Biochemist: A glutamate amid a run of acidic loop residues marks this site on a DUF6894 domain-containing protein from Brevundimonas.

The target is: MPRFFFDISSDRAIRDDEGEDLADTETARDVAIRIAAELLPVHTRQLAQTGRVAIIVRDENGEIIHELECRLTTRSPGAGRH

The starting antibody Fv is: VH: QVQLQESGPGLVKPSETLSLTCTVSGFSVSRSSWHWVRQAPGKGLEWLGVILSSGRTYYNTPFTSRLTISVDTSKNQFSLKLSSVTAADTAVYYCARLRRFHLPHWGQGTLVTVSS VL: EIVLTQSPDFQSVTPKEKVTITCRASQSVEIMLHWYQQKPDQSPKLLIKHAATLASGIPSRFSGSGSGTDFTLTINSLEAEDAATYYCQQLERGILTFGQGTKLEIK

A model of the two together, with the target as the first chain:
């Protein structure tokens, strides 16, 4: 069963040295989505300031097979009007 | 359910090797990362090291010359050896399982006293 | 190595009060900061994972917040059983560190 590693990246890389045995690359992508779903409900200063967090899926050879980008953008079209 | 249980001698003489084993139930020892953490009486938690499912180890800097962590897959166990112990190594020793950057599973801990 | 510094080291608290404990990381850990509760003569227990997610079975009076370097554990309406020592923890590149701990005692 192949092993996949789930790094988190924004202004700094957080590397997953443990990894997880998963059936295939599609399952690894689904795990990355679940990680993002767990993290997104937390309204953090980091996400508001940088506007993004990325989850990078690597295989056993160190090759990136998925990159999931979570972005937060806000718009205030009325700001500065009287 | 994943369960961890530390075992080993409760008393070790100075200059000898402290040897502990963690028995894992409900999960294969070869499929996770396994940590050792200790706590001296009245003090905070001190991380000792980890063995990854790959067999790779990382040790906390003060222990790199004295610490060995290993796995025995036939017994579903992992072990700690700490050489050249002194009274400063007296502590409760915990084994713990890593999952997604945190430690959700801990053993009950075992007190090891270093005394002549 | 990432150093985690907790504040305060010790706090004497009254039941039903709101209690706030902080953890500061020497470098950004994103949201990968976790909190543990340890009662006397017990193993540490995971309380909050990934900055703000309650671990299974943890009462809702506990909450966590923060990202990057500054993190907060909050206990709303403290109960007597919450008297314990609290630790923050991070893991990066195989190296795990704990904060020095915050001890809460009931007045």
């Amino acid at each position: 069963m192949p092993r996949f590693f789930f790094d988190i990246s924004s202004d700094r890389a957080i590397r997953d040295d443990e990894g997880e045995d998963l059936a295939d690359t599609e399952t690894a992508r689904d795990v990355a989505i679940r990680i993002a779903a767990e993290l997104l409900p937390v309204h953090t200063r980091q996400l508001a300031q940088t506007g993004r967090v990325a989850i990078i899926v690597r295989d056993e050879n160190g090759e990136i097979i998925h990159e999931l980008e979570c972005r937060l953008t806000t718009r205030s079209p009325g700001a500065g009007r009287h | 359910q994943v369960q961890l249980q530390e075992s080993g001698p409760g008393l070790v003489k100075p200059s000898e090797t402290l040897s502990l084993t963690c028995t894992v139930s409900g999960f294969s020892v070869s499929r996770s990362s396994w940590h050792w953490v200790r706590q001296a009486p009245g003090k905070g938690l001190e991380w000792l090291g980890v063995i990854l499912s790959s067999g790779r180890t990382y040790y906390n800097t003060p222990f790199t010359s004295r610490l060995t962590i290993s796995v025995d897959t036939s017994k579903n166990q992992f072990s700690l050896k700490l050489s050249s112990v002194t009274a400063a190594d007296t502590a409760v020793y915990y084994c713990a399982r890593l999952r997604r950057f945190h430690l959700p599973h801990w053993g009950q801990g075992t007190l090891v006293t270093v005394s002549s | 190595e990432i150093v985690l510094t907790q504040s305060p080291d010790f706090q004497s608290v009254t039941p039903k009060e709101k209690v706030t404990i902080t953890c500061r990381a020497s470098q950004s850990v994103e949201i990968m900061l976790h909190w543990y509760q340890q009662k006397p003569d017990q193993s540490p227990k995971l309380l909050i994972k990934h900055a703000a997610t309650l671990a299974s079975g943890i009462p809702s009076r506990f909450s966590g917040s923060g990202s990057g370097t500054d993190f907060t554990l909050t206990i709303n309406s403290l109960e007597a059983e919450d008297a314990a020592t609290y630790y923050c923890q991070q893991l990066e590149r195989g190296i795990l560190t704990f904060g020095q701990g915050t001890k809460l005692e009931i007045k």

Structural biologist: All structures and binding effects here are computed, not measured. Numbering is sequential along each chain. Antibody residues carry VH or VL; the rest are the target's.

Biochemist: How do VH Ser30Asn, VH Phe101Arg and VL Glu30Tyr affect binding strength?

Structural biologist: Predicted strength is about the same, so the start remains our baseline. VH Arg101 hydrogen-bonds to the backbone of Phe6, Ile14 and Arg15, around where phenylalanine packed. VL Tyr30 removes a like charge near Asp11 and reaches His43, but loses a hydrogen bond to Ser10. VH position 30 makes no lasting contact either way. Gains and losses may cancel.

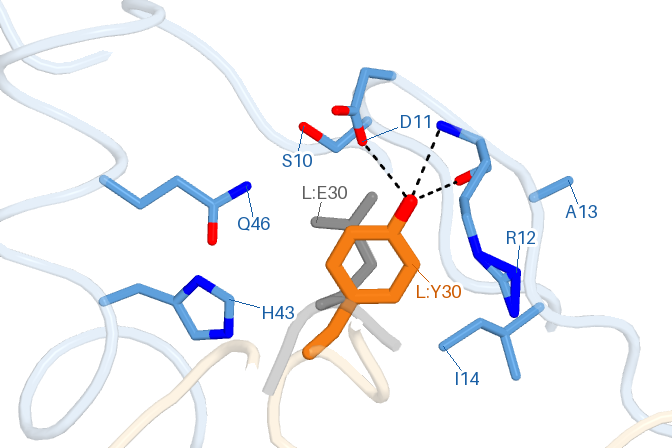
VL Glu30Tyr near Ser10, Ile14 and His43, with the old side chain gray, the new orange and target residues blue. Here and below, any dashes link polar atoms that lie close in one sampled model; the text goes by what most predictions agree on, which may be fewer bonds.

Biochemist: Gain, loss or no change from VL Glu30Arg, VL Lys49Asn and VL Arg93Gln?

Structural biologist: A predicted loss. Removing like charges near Asp11 and Arg15 sounds helpful, but the antibody cannot be placed reliably, so the cause is unclear.

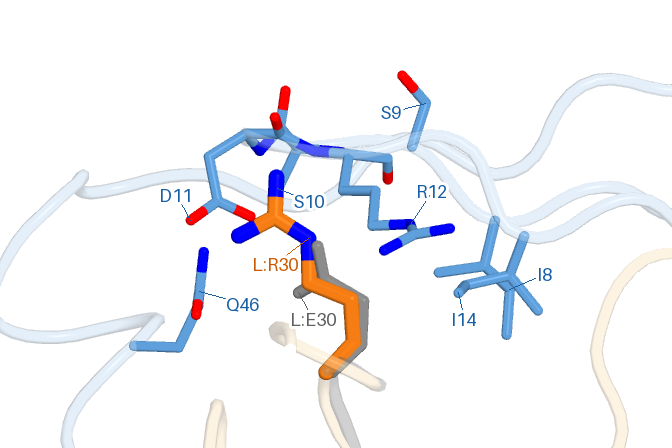
VL Glu30Arg, laid onto the earlier pose, near Ser10, Asp11 and Arg12.

Biochemist: What happens with VH Ser32Thr and VL Arg93His?

Structural biologist: Predicted binding goes down. The original serine grazes Glu18 and the arginine lies near Arg15; no dependable structure shows what their replacements do.

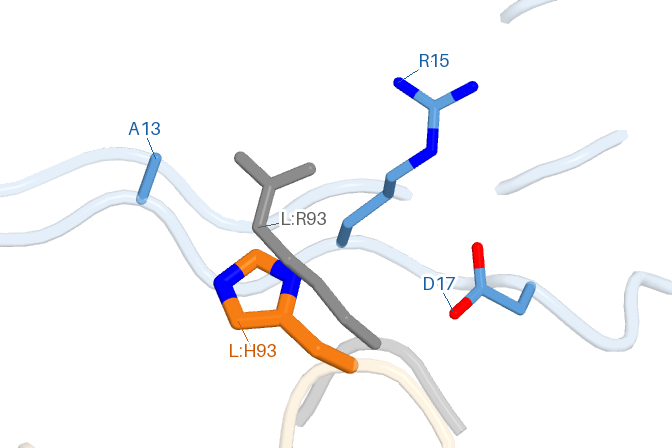
VL Arg93His near Arg15 and Asp17.

Biochemist: Are VH Ser32Tyr, VH Ser33Tyr and VH Phe101Tyr favourable?

Structural biologist: Unfavourable, as modelled. VH Ser33 hydrogen-bonds to Glu18 in the baseline, and bulky rings might crowd that spot, though the new pose is uncertain.

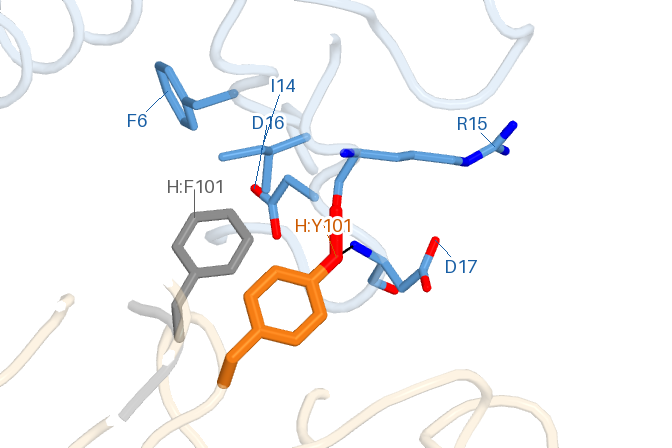
VH Phe101Tyr near Ile14, Arg15 and Asp16.

Biochemist: Does binding rise after VL Ile31Phe and VL His50Tyr?

Structural biologist: Yes, predicted binding rises, and both enter the baseline. VL Phe31 keeps the Leu39 contact and adds His43. VL Tyr50 trades a hydrogen bond to Glu38 for packing against Glu38 and Leu39, while its backbone bonds to His43. Larger aromatics plausibly cover this helical face better, though neither is tested alone.

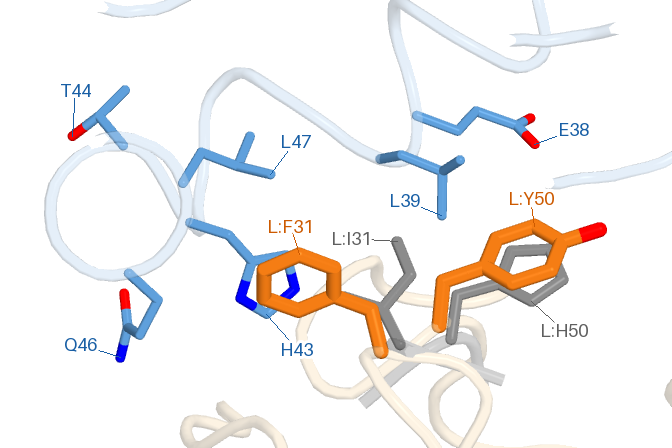
VL Ile31Phe and VL His50Tyr near Glu38, Leu39 and His43.

Biochemist: Do VL Phe31Tyr, VL Tyr50Glu and VL Ala51Ser beat that baseline?

Structural biologist: No, computed binding weakens greatly, with no trustworthy pose. Added polarity may suit Leu39 poorly, and the glutamate could repel Glu38.

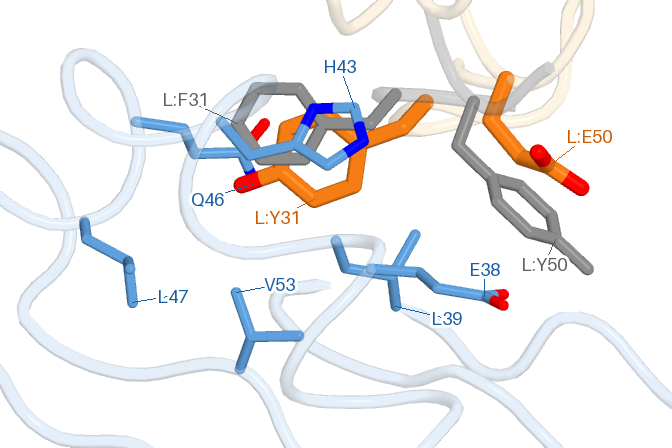
VL Phe31Tyr and VL Tyr50Glu near Glu38, Leu39 and His43.

Biochemist: What is the impact of VH Phe101Arg, VL Phe31Ile and VL Ala51Val?

Structural biologist: Predicted strength decreases. VH Arg101 forms a salt bridge with Asp16 but gives up packing on Ile8, Ile14 and Arg15. Both new VL residues reach Val42, yet the pose shifts and VH Arg31 loses its bridge to Asp21.

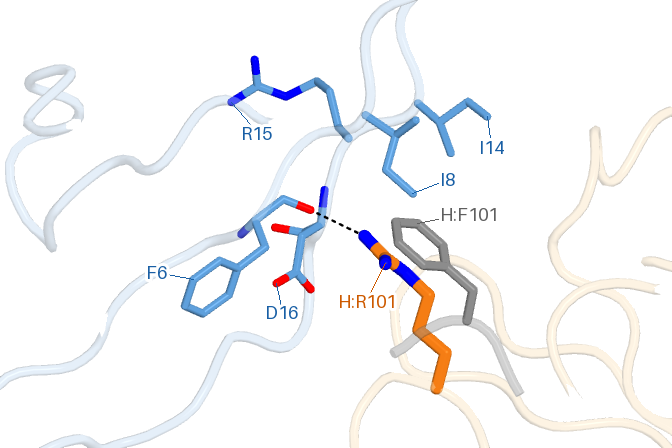
VH Phe101Arg near Ile8, Ile14 and Asp16.

Biochemist: Gain or loss from VL Glu30Phe and VL Glu92Lys?

Structural biologist: A modelled loss. VL Phe30 rests against Ser10, Arg12 and Ile14 without the Ser10 hydrogen bond. VL Lys92 forfeits the salt bridge to Arg12, which probably prefers an acidic partner.

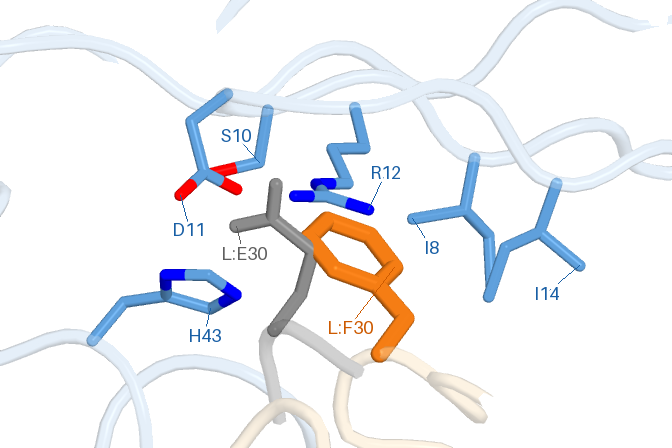
VL Glu30Phe near Ser10, Arg12 and Ile14.

Biochemist: What becomes of binding with VL Ala51Arg and VL Arg93His?

Structural biologist: It is expected to drop. VL position 51 still only brushes His43, VL position 93 loses a marginal contact with Asp17, and VH Ser33 stops packing against Glu18. These small changes explain little.

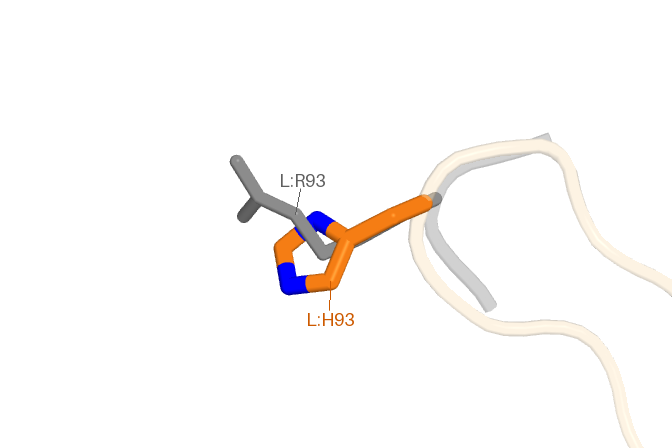
VL Arg93His, with no target residue close enough to draw.

Biochemist: Is VL Thr53Val favourable or unfavourable?

Structural biologist: Favourable in the prediction, and it joins the baseline. Threonine's hydrogen bond to the Glu38 backbone gives way to packing against that residue. Valine has a similar shape with methyl replacing hydroxyl, suggesting that this helix surface prefers a nonpolar neighbour.

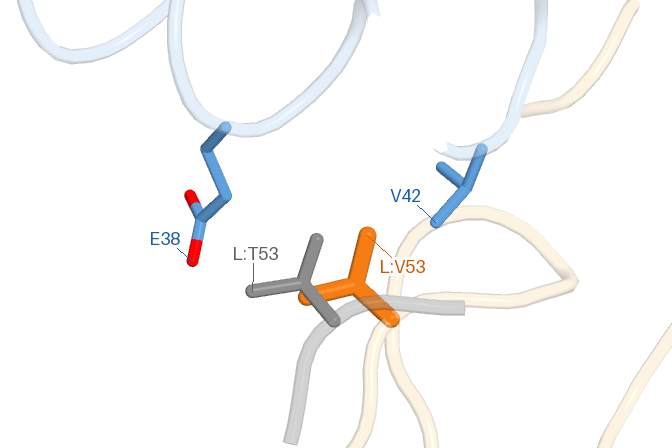
VL Thr53Val near Glu38 and Val42.

Biochemist: Does binding rise after VH Leu98Phe and VL Glu30Arg?

Structural biologist: No, it is predicted to fall. VH position 98 packs against Glu18 either way. VL Arg30 gains a salt bridge with Asp11 but approaches positive Arg12, and VL Met32 loses Ile8. Reversing the charge may just exchange one repulsion for another.

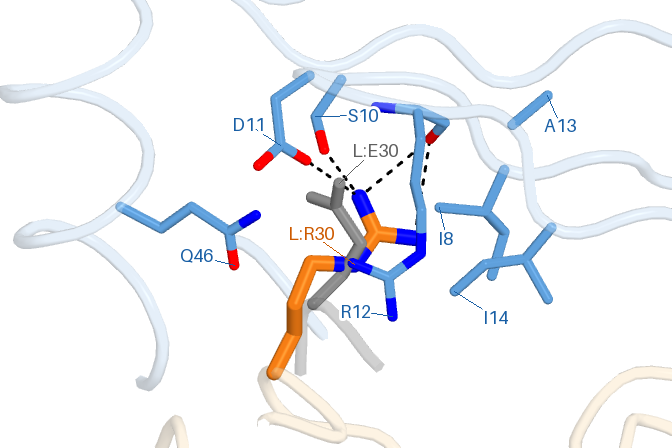
VL Glu30Arg near Asp11, Arg12 and Ile14.

Biochemist: Do VH Arg31Ser, VH Arg100Phe and VL Leu91Lys give stronger binding than the baseline?

Structural biologist: Yes, far stronger predicted binding, and all three carry forward. VH Phe100 surrenders a salt bridge to Glu20 but extends its packing from Ile35 to Phe6, Glu20 and Val31. VL Lys91 bridges Asp17 and Glu18, whereas leucine merely skimmed Ile14. VH Ser31 touches Asp21, losing that salt bridge but removing a like charge near Arg3. Meanwhile VH Arg97 pairs with Glu20. Hydrophobic cover and charge matching probably both contribute, in unknown shares.

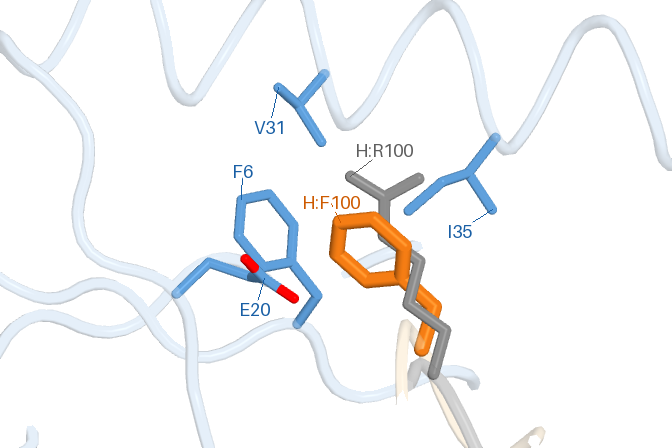
VH Arg100Phe near Phe6, Glu20, Val31 and Ile35.

Biochemist: How do VH Ser53Glu and VL Lys91His affect binding?

Structural biologist: Computed strength decreases, and the pose changes. VH Glu53 loses serine's hydrogen bond to Arg3. VL His91, probably uncharged, loses both salt bridges and only grazes Arg34 and Glu38.

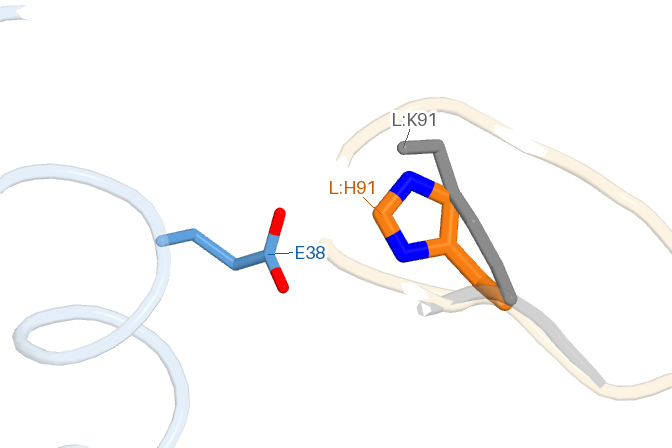
VL Lys91His near Glu38, with the old binder laid onto the new pose.

Biochemist: Gain, loss or no change from VH His35Arg and VH Leu98Tyr?

Structural biologist: Essentially no predicted change, so the baseline stays. VH Arg35 turns a hydrogen bond with Glu18 into a salt bridge, and VH Tyr98 adds a hydrogen bond to Asp16. Packing lost elsewhere, on Glu20, Arg12 and Ile14, may offset them.

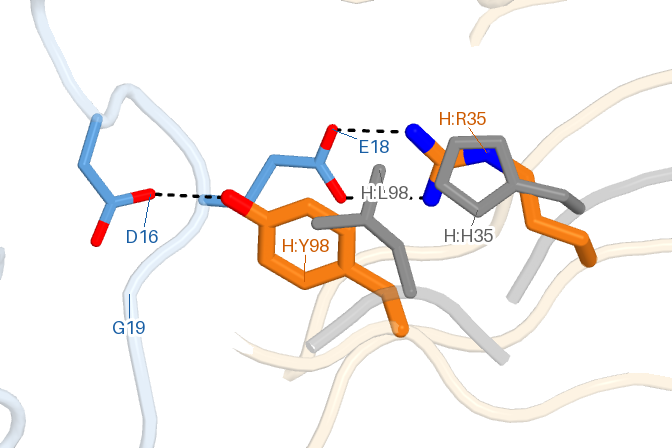
VH Leu98Tyr and VH His35Arg near Asp16 and Glu18.

Biochemist: What happens in the VL Tyr50Gln design?

Structural biologist: Modelled binding goes down. Glutamine keeps the Leu39 contact and the backbone bond to His43, but both it and VH Phe101 lose Ile8. The ring apparently helps complete that hydrophobic cluster.

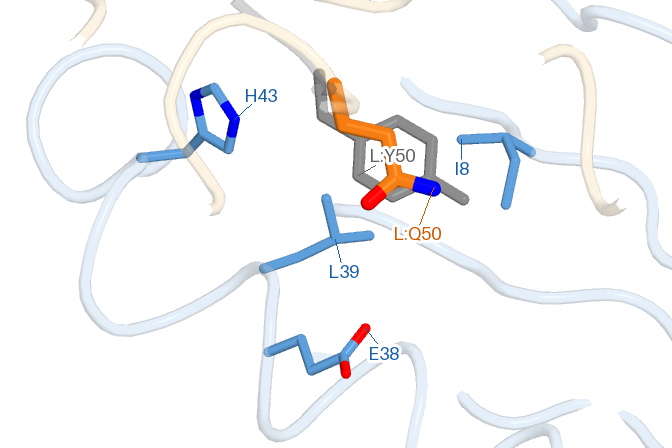
VL Tyr50Gln near Ile8, Leu39 and His43.

Biochemist: Which design comes out best, and what does this target want?

Structural biologist: The one combining VH Arg31Ser and Arg100Phe with VL Ile31Phe, His50Tyr, Thr53Val and Leu91Lys. It has a confidently modelled interface and is predicted to bind far better than the start.

Its sequence is: VH: QVQLQESGPGLVKPSETLSLTCTVSGFSVSSSSWHWVRQAPGKGLEWLGVILSSGRTYYNTPFTSRLTISVDTSKNQFSLKLSSVTAADTAVYYCARLRFFHLPHWGQGTLVTVSS VL: EIVLTQSPDFQSVTPKEKVTITCRASQSVEFMLHWYQQKPDQSPKLLIKYAAVLASGIPSRFSGSGSGTDFTLTINSLEAEDAATYYCQQKERGILTFGQGTKLEIK

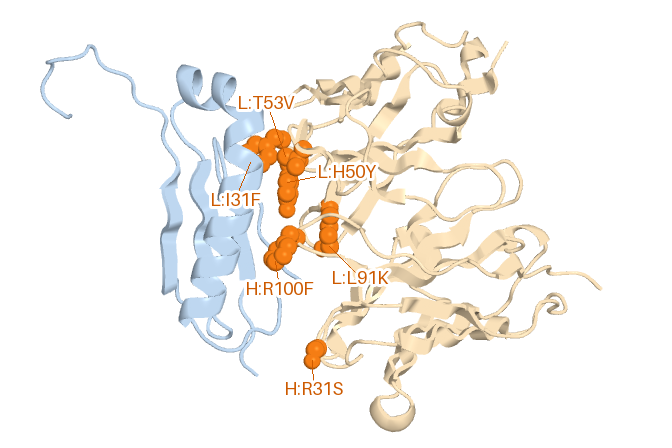
The final complex, target pale blue and binder pale orange, with side chains differing from the start as orange spheres.

Structural biologist: The predictions favour aromatics over the hydrophobic surface: VL Phe31 and VL Tyr50 on Ile8 and Leu39, VH Phe100 on Phe6, Val31 and Ile35, and VH Phe101 on Ile8 and Ile14. Small, nonpolar VL Val53 suits the helix at Glu38 and Val42. Only VL positions 50 and 53 are tested singly.

For the loops, they favour complementary charges: VL Lys91 at Asp17 and Glu18, VH Arg97 and VH Arg99 at Glu20, and VL Glu92 at Arg12. Small VH Ser33 and VH Ser53 supply hydrogen bonds to Glu18 and Arg3, respectively. They argue against replacing the VL Tyr50 ring with a polar chain, placing positive charge beside Arg12, or assuming that an extra salt bridge always helps.